# Editing a helical minibinder against a Gemmata protein

The target was a carboxypeptidase regulatory-like domain-containing protein from Gemmata: MSTDIRLARALALALVPALAAGCTRGEGGHPTAGQVVWSGGQLGGHFVEVTRVDDLSVRGFGTIGPDGRFALERLVDGKTVPGLPPGEYQARLILTDEGDGQAKKPNVPARYLDQKTAGWRVTVPAPGDVTLTVAPK

The starting design was a minibinder of 76 residues: DEEEVFEKYREKFLDLAREEAADLDYDEDELEEEAEKILRKAIRKIKKANSNKIDARYFYILLRQYFPQELAKFLQ

Backbone model:
């Protein structure tokens, strides 16, 4: 008499874990990586910054490698944590002359230094690698 | 030395605070006071959390993230 109820519940629970494999739940950040593409020079050692459009306190950043690639991190209580909360972000470049004795700032068009003018949007979770293209002029 | 770092970045981050508050009606003296407090806190927190493993370039980007996050809370 009581055995039928136990079998029915077991079958319903078996399907859930495969579909919920951690792709949209926000217990941490979603991995977000990409590349900055610019034919006018090198951006290695500079940064990508993203800021969530609905909450300026939610932001991320990534160091640009020599090949233009970056992986976005967020700052939690002074420490970096990989990935970003879900949302729509605006992106920009942050150029720095810190730490390199002879490094010159690249001459990127000024529009890419402000998230409101760069024209770059990043959706998190991203469907794949993010490409941020710097126009040649 | 935290005070040396603060003096290095003070003007840059005061300018940033003015940009963030440009469309808001804040007392300029009050904004400067709060921005300086936030910058000092940011320097302390980032140094404590990362103590001996970051170069000046990375330290700058962490300030650049921490400072606006805290400033947004004050301006809200």
């Amino acid at each position: 008499m009581s055995t039928d109820i136990r079998l029915a519940r077991a079958l319903a629970l078996a399907l859930v874990p495969a579909l919920a494999a951690g792709c949209t739940r926000g217990e941490g950040g979603h991995p977000t990586a990409g590349q900055v593409v610019w034919s006018g020079g090198q951006l290695g050692g500079h940064f990508v910054e993203v800021t969530r459009v609905d909450d300026l306190s939610v932001r991320g950043f990534g160091t640009i490698g020599p090949d233009g690639r970056f992986a976005l991190e967020r700052l939690v209580d002074g420490k970096t944590v990989p990935g970003l909360p879900p949302g729509e972000y605006q992106a920009r470049l942050i150029l720095t002359d810190e730490g390199d004795g002879q490094a010159k700032k690249p001459n990127v068009p000024a529009r890419y230094l402000d998230q409101k003018t760069a024209g770059w949007r990043v959706t998190v979770p991203a469907p794949g690698d993010v490409t941020l293209t710097v126009a040649p002029k | 030395d935290e005070e040396e770092v603060f003096e290095k970045y003070r003007e840059k981050f005061l300018d940033l605070a003015r940009e963030e508050a440009a469309d808001l009606d804040y007392d300029e003296d009050e904004l400067e006071e709060e921005a300086e407090k936030i910058l000092r806190k940011a320097i302390r927190k980032i140094k404590k959390a990362n103590s001996n493993k970051i170069d000046a370039r990375y330290f700058y980007i962490l300030l650049r993230q921490y400072f606006p996050q805290e400033l947004a809370k004050f301006l809200q």

The site lay across the target's strands, where F47, F61, L75 and I94 offered a hydrophobic surface among charged residues such as E49, R59, E73 and R92. The binder rested its third helix there, while its second helix met target D77, G78 and K79. All structures and binding outcomes here were predicted from modeled complexes, and none was measured.

Round 1. Y58M replaced a third-helix tyrosine that grazed target F61, T63, E73 and T80. The variant was expected to bind about as tightly as the starting design. Methionine packed against target F61 and binder Q69 gained a hydrogen bond to the backbone of target S57, but the edit was not kept.

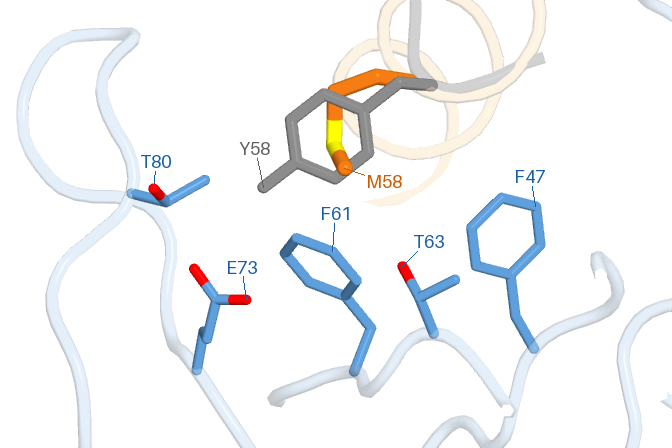
Y58M near target F47, F61, E73 and T80, with the old side chain gray, the new one orange and target residues blue. Throughout, dashed lines are the polar contacts of just the one model drawn; the text counts only contacts that most of the models share.

Round 2. L62D put aspartate in place of a third-helix leucine resting on target F61. The predicted interface was far worse, with no reliable placement of the binder. A short, negative side chain probably suited neither the aromatic ring nor nearby target E73.

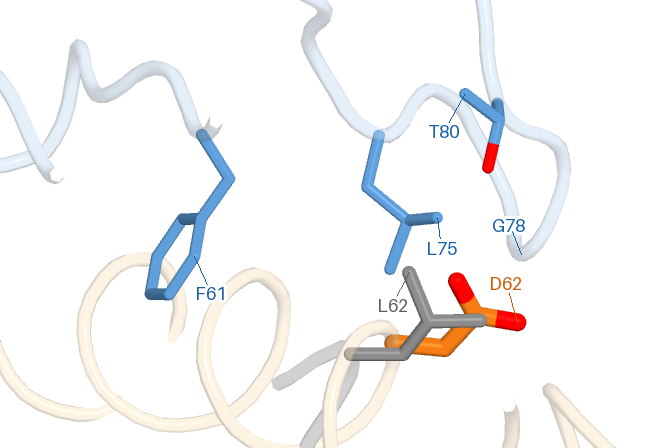
L62D beside target F61, L75, G78 and T80.

Round 3. Q69D changed a third-helix glutamine that brushed target S57, R59 and L75. The prediction: greatly reduced binding. No dependable binding arrangement emerged, and glutamine's faint contacts did not explain so large a loss.

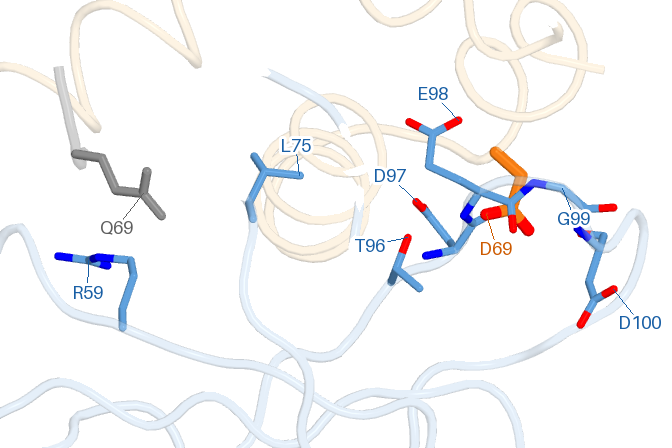
Q69D, overlaid on the earlier pose, with target R59, L75 and T96 through D100.

Round 4. I46N, Q65F and A72G came together. Second-helix I46 had grazed target G78; on the third helix, Q65 had hydrogen-bonded to target E49 and lain against F61 and L75, while A72 met target S57. Much weaker binding was expected, and the binder's position became uncertain. Losing glutamine's hydrogen bond or loosening the helix with glycine could have contributed.

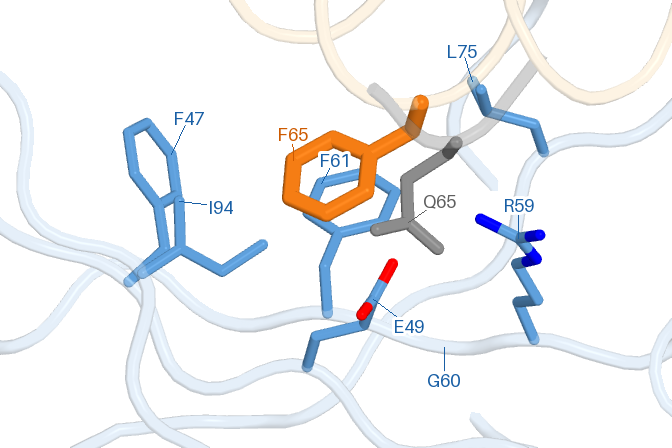
Q65F among target F47, E49, R59, F61 and L75.

Round 5. Y9S, K45L and A49G altered the first two helices. Y9 had no steady target contact, K45 formed a salt bridge with target D77, and A49 sat against target G78 and K79. The modeled interface fared far worse and had no trustworthy geometry. Serine and glycine may have destabilized the helices, though their effects could not be separated from the lost charge.

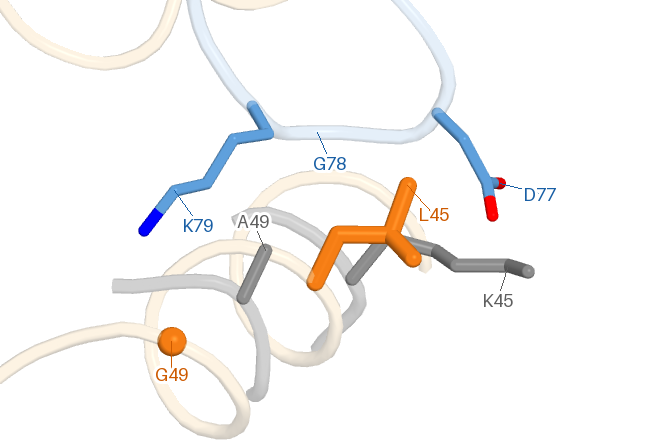
A49G and K45L, overlaid on the earlier pose, near target D77, G78 and K79.

Round 6. Y60E replaced a third-helix tyrosine that just reached target T96. The predicted call was reduced binding. The glutamate lay against target E98, so repulsion between the acids was the likely cause.

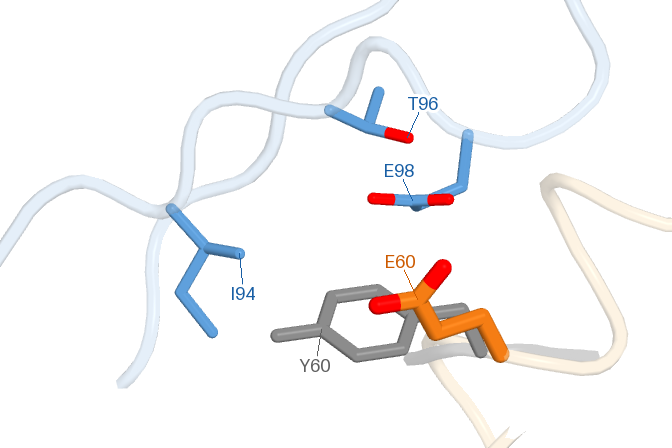
Y60E beside target I94, T96 and E98.

Round 7. A49W, R57H and Q69I were combined. A49 had rested on target G78 and K79, and Q69 had skimmed target S57, R59 and L75. Third-helix R57 had touched target G45 and T96, hydrogen-bonding to the G45 backbone. Expected binding was about unchanged. The binder shifted, setting tryptophan on target D77 and G78, histidine on E98, and isoleucine on S57 and R59. Binder Q76 gained hydrogen bonds to target D55 and L56 while binder N50 lost its bond to target G78, so gains and losses may have canceled. The starting design stayed.

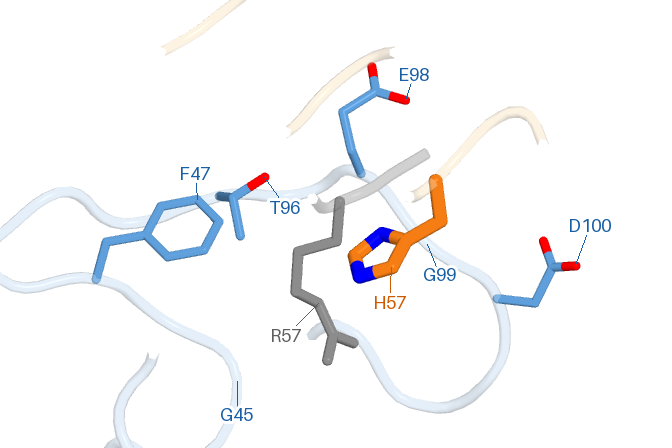
R57H near target G45, F47, T96 and E98.

Round 8. I61F enlarged a third-helix isoleucine seated on target F47 and F61. The modeled interface bound much as before, and the edit was dropped. The ring also reached target I94, suggesting room for a larger hydrophobic group without a clear reward for this one.

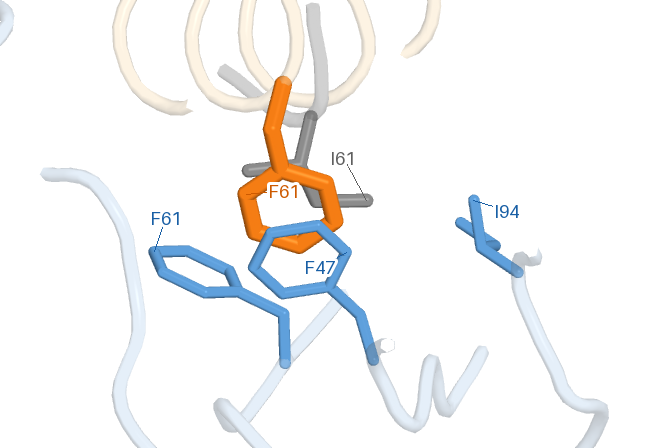
Binder I61F against target F47, F61 and I94.

Round 9. Of the residues changed by Y9F, A49G and A56L, only A49 had steady partners, target G78 and K79. The prediction: weaker binding. Glycine scarcely reached that pair, and the other new residues made no lasting contact. Binder R57 also lost target G45, and binder A72 lost target S57. Removing alanine's methyl group may have loosened the fit, though that edit was never tested alone.

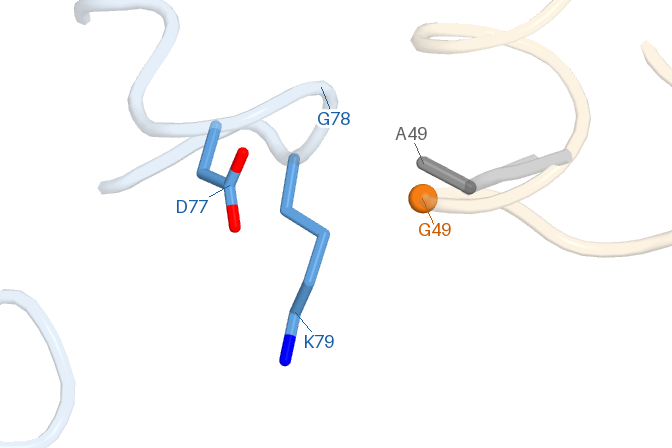
A49G beside target D77, G78 and K79.

Round 10. Y58M, R64Y and Q69T all fell on the third helix. R64 had leaned on target I94 near the like-charged R92, while Y58 and Q69 made only glancing contacts. The variant was expected to bind far more weakly and could not be placed reliably. Since Y58M alone had been tolerated, suspicion fell on the other edits or the combination.

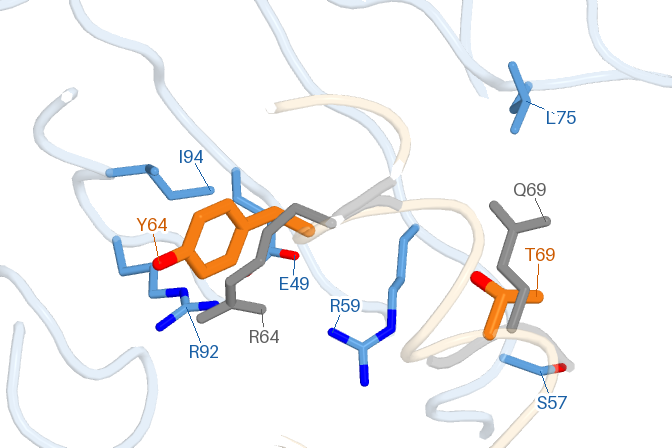
R64Y and Q69T near target E49, S57, R59, R92 and I94.

Round 11. A56D added a charge at a third-helix position without steady target contact. The predicted interface was about as good as before, and the edit was not kept. Aspartate only grazed target E98, and a new salt bridge from binder K12 to that residue brought no evident advantage.

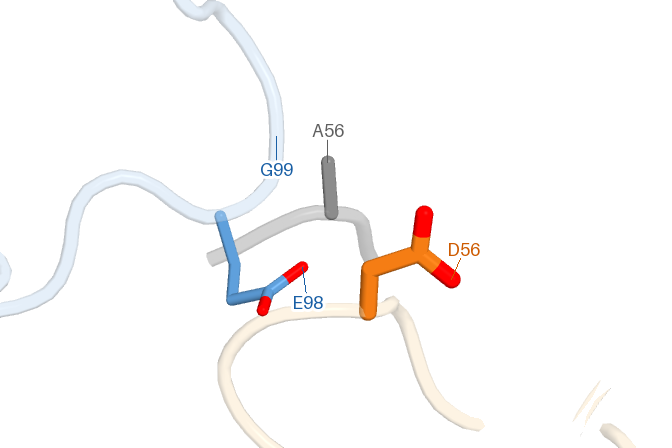
A56D near target E98 and G99.

Round 12. Y9R, I46T and I61M touched each helix. Y9 had lacked a steady partner, I46 had brushed target G78, and I61 had covered target F47 and F61. The computed call was sharply reduced binding, with no convincing docked arrangement. More polar residues at 9 and 46 might have disturbed the binder's own packing.

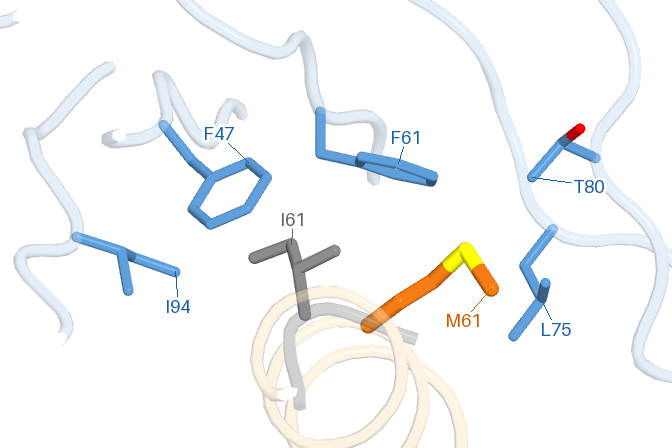
I61M, overlaid on the earlier pose, with target F47, F61, L75 and I94.

Round 13. K8H, I61F and R64E changed a first-helix lysine without steady contact, the isoleucine on target F47 and F61, and the arginine beside target I94 and R92. Weaker binding was expected, and the pose was uncertain. I61F alone had been neutral, pointing to the other edits or the combination, even though an acid near target R92 might have seemed attractive.

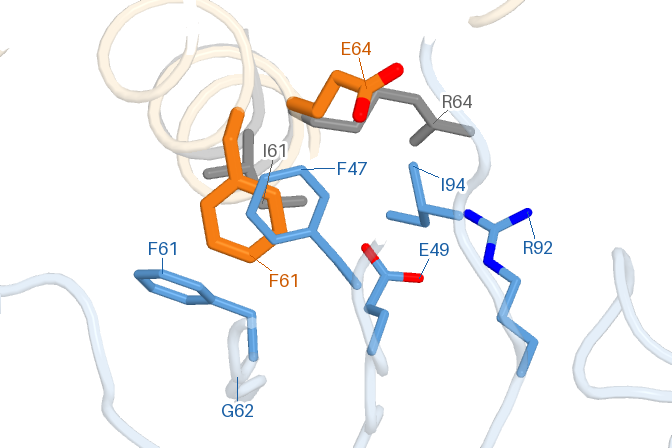
I61F and R64E, overlaid on the earlier pose, with target F47, E49, F61 and R92.

Round 14. L62K replaced the leucine on target F61 with lysine. The modeled interface bound far better, making this the best design so far. Lysine formed a salt bridge with target E73, hydrogen-bonded to T80 and lay along L75. Unlike aspartate, it probably had the length to cross the hydrophobic surface and the charge to suit its rim.

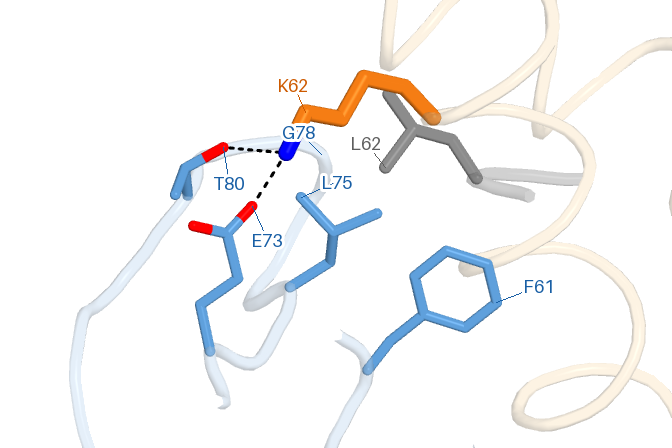
L62K among target F61, E73, L75 and T80.

Round 15. Q65I, Q69T and A72F were added to the L62K design. There, Q65 touched target F61 and L75, Q69 touched target S57 and R59, and A72 met target L56 and S57. The glutamines also hydrogen-bonded to the target backbone, at E73 and L75 respectively. The prediction: reduced binding. Isoleucine packed against target E49, F61 and L75 and phenylalanine reached R59, but threonine made little contact. Both backbone bonds vanished, as did binder K62's salt bridge, plausibly outweighing new contacts from binder K8 and Y9 to target E98.

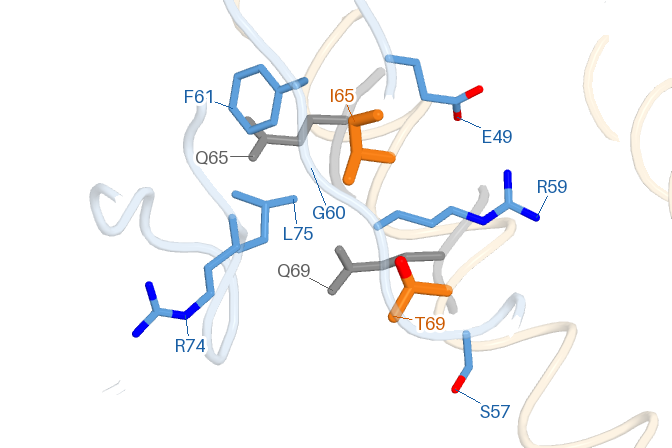
Q65I and Q69T near target E49, S57, R59, F61 and L75.

Round 16. K45I, K62L and P68L replaced the lysines paired with target D77 and E73, plus a third-helix proline grazing target E49 and R59. The variant was expected to bind more tightly and became the best design so far. I45 made only light contact, L62 returned to target F61, and L68 lay against target R59. Binder K8 and Y9 engaged target E98. Removing proline may have steadied the helix enough to offset the lost salt bridges, but no edit was isolated.

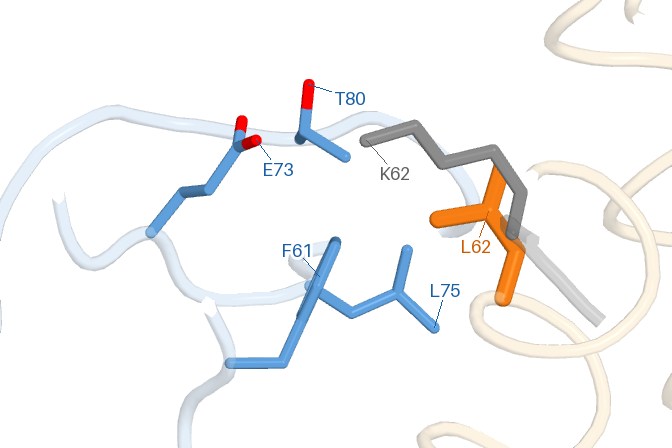
K62L beside target F61, E73, L75 and T80.

Round 17. Q65E put a charge where glutamine now hydrogen-bonded to target E49 and touched F61 and L75. The predicted interface bound about equally well, so glutamine stayed. Glutamate formed a salt bridge with target R59 but sat close to E49, and attraction and repulsion probably balanced.

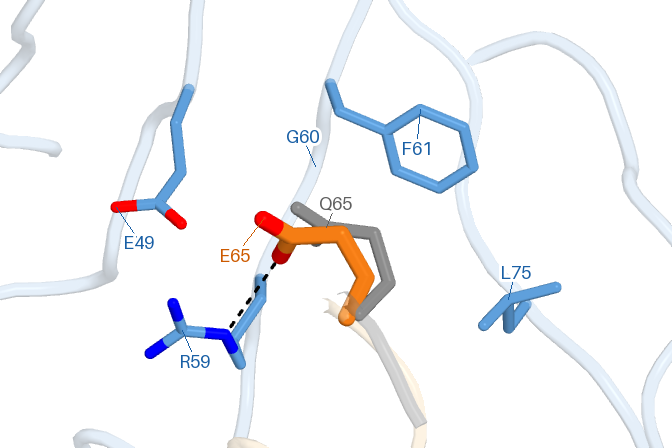
Q65E among target E49, R59, F61 and L75.

Round 18. E20L, D23E and I61M changed first-helix acids paired with target R92 and K116, respectively, and the isoleucine on target F47 and F61. The predicted call was enhanced binding, and all were kept. L20 grazed target L56, E23 rested on target L56 and K116, and M61 spanned target F47, F61 and I94. Binder L24 and Q76 also gained contacts with target L56. Broader packing may have helped, though methionine could not take sole credit, having also appeared in round 12.

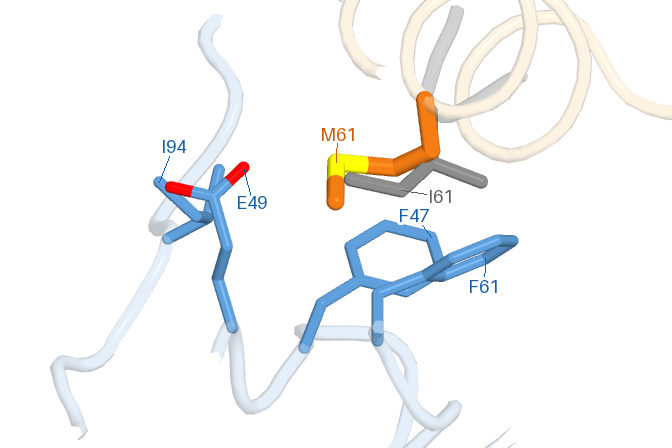
I61M near target F47, E49, F61 and I94.

The best design overall carried E20L, D23E, K45I, I61M and P68L: DEEEVFEKYREKFLDLARELAAELDYDEDELEEEAEKILRKAIRIIKKANSNKIDARYFYMLLRQYFLQELAKFLQ

Its interface was confidently modeled, and it was predicted to bind far better than the start.

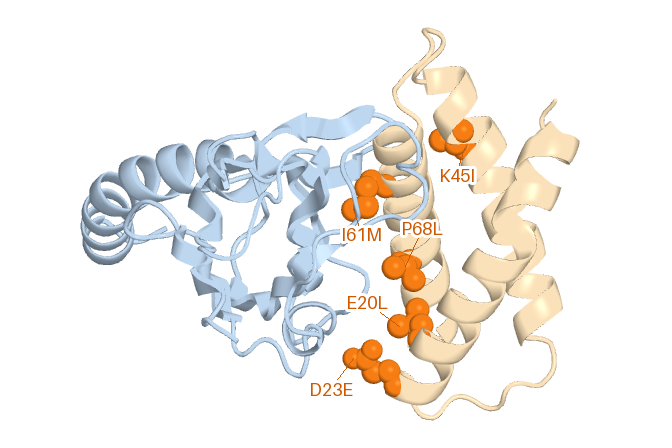
The final complex, with the target pale blue, the binder pale orange and side chains that differ from the start as orange spheres.

The predictions favored a third helix that covered the target's hydrophobic strands, with a nonpolar residue at binder position 61 over target F47 and F61, and binder Y66 on target L75. Position 62 accepted leucine, although lysine reaching target E73 did far better as a single edit. Around that center, the preferred design used polar partners: binder Y58 for target E73 and T80, R64 for target E49, and Q65 for target E49 and R59. It also set L68 and Q69 against target R59.

At the edges, the favored model placed binder K8, Y9 and K12 around target E98, binder E23 and L24 on target L56, and binder I46, A49 and N50 at target G78. The predictions disfavored glutamate at binder position 60 and aspartate at 62 or 69. More tentatively, because the evidence came from combined edits, they argued against glycine at 49 or 72, polar residues at 46, and replacing R64.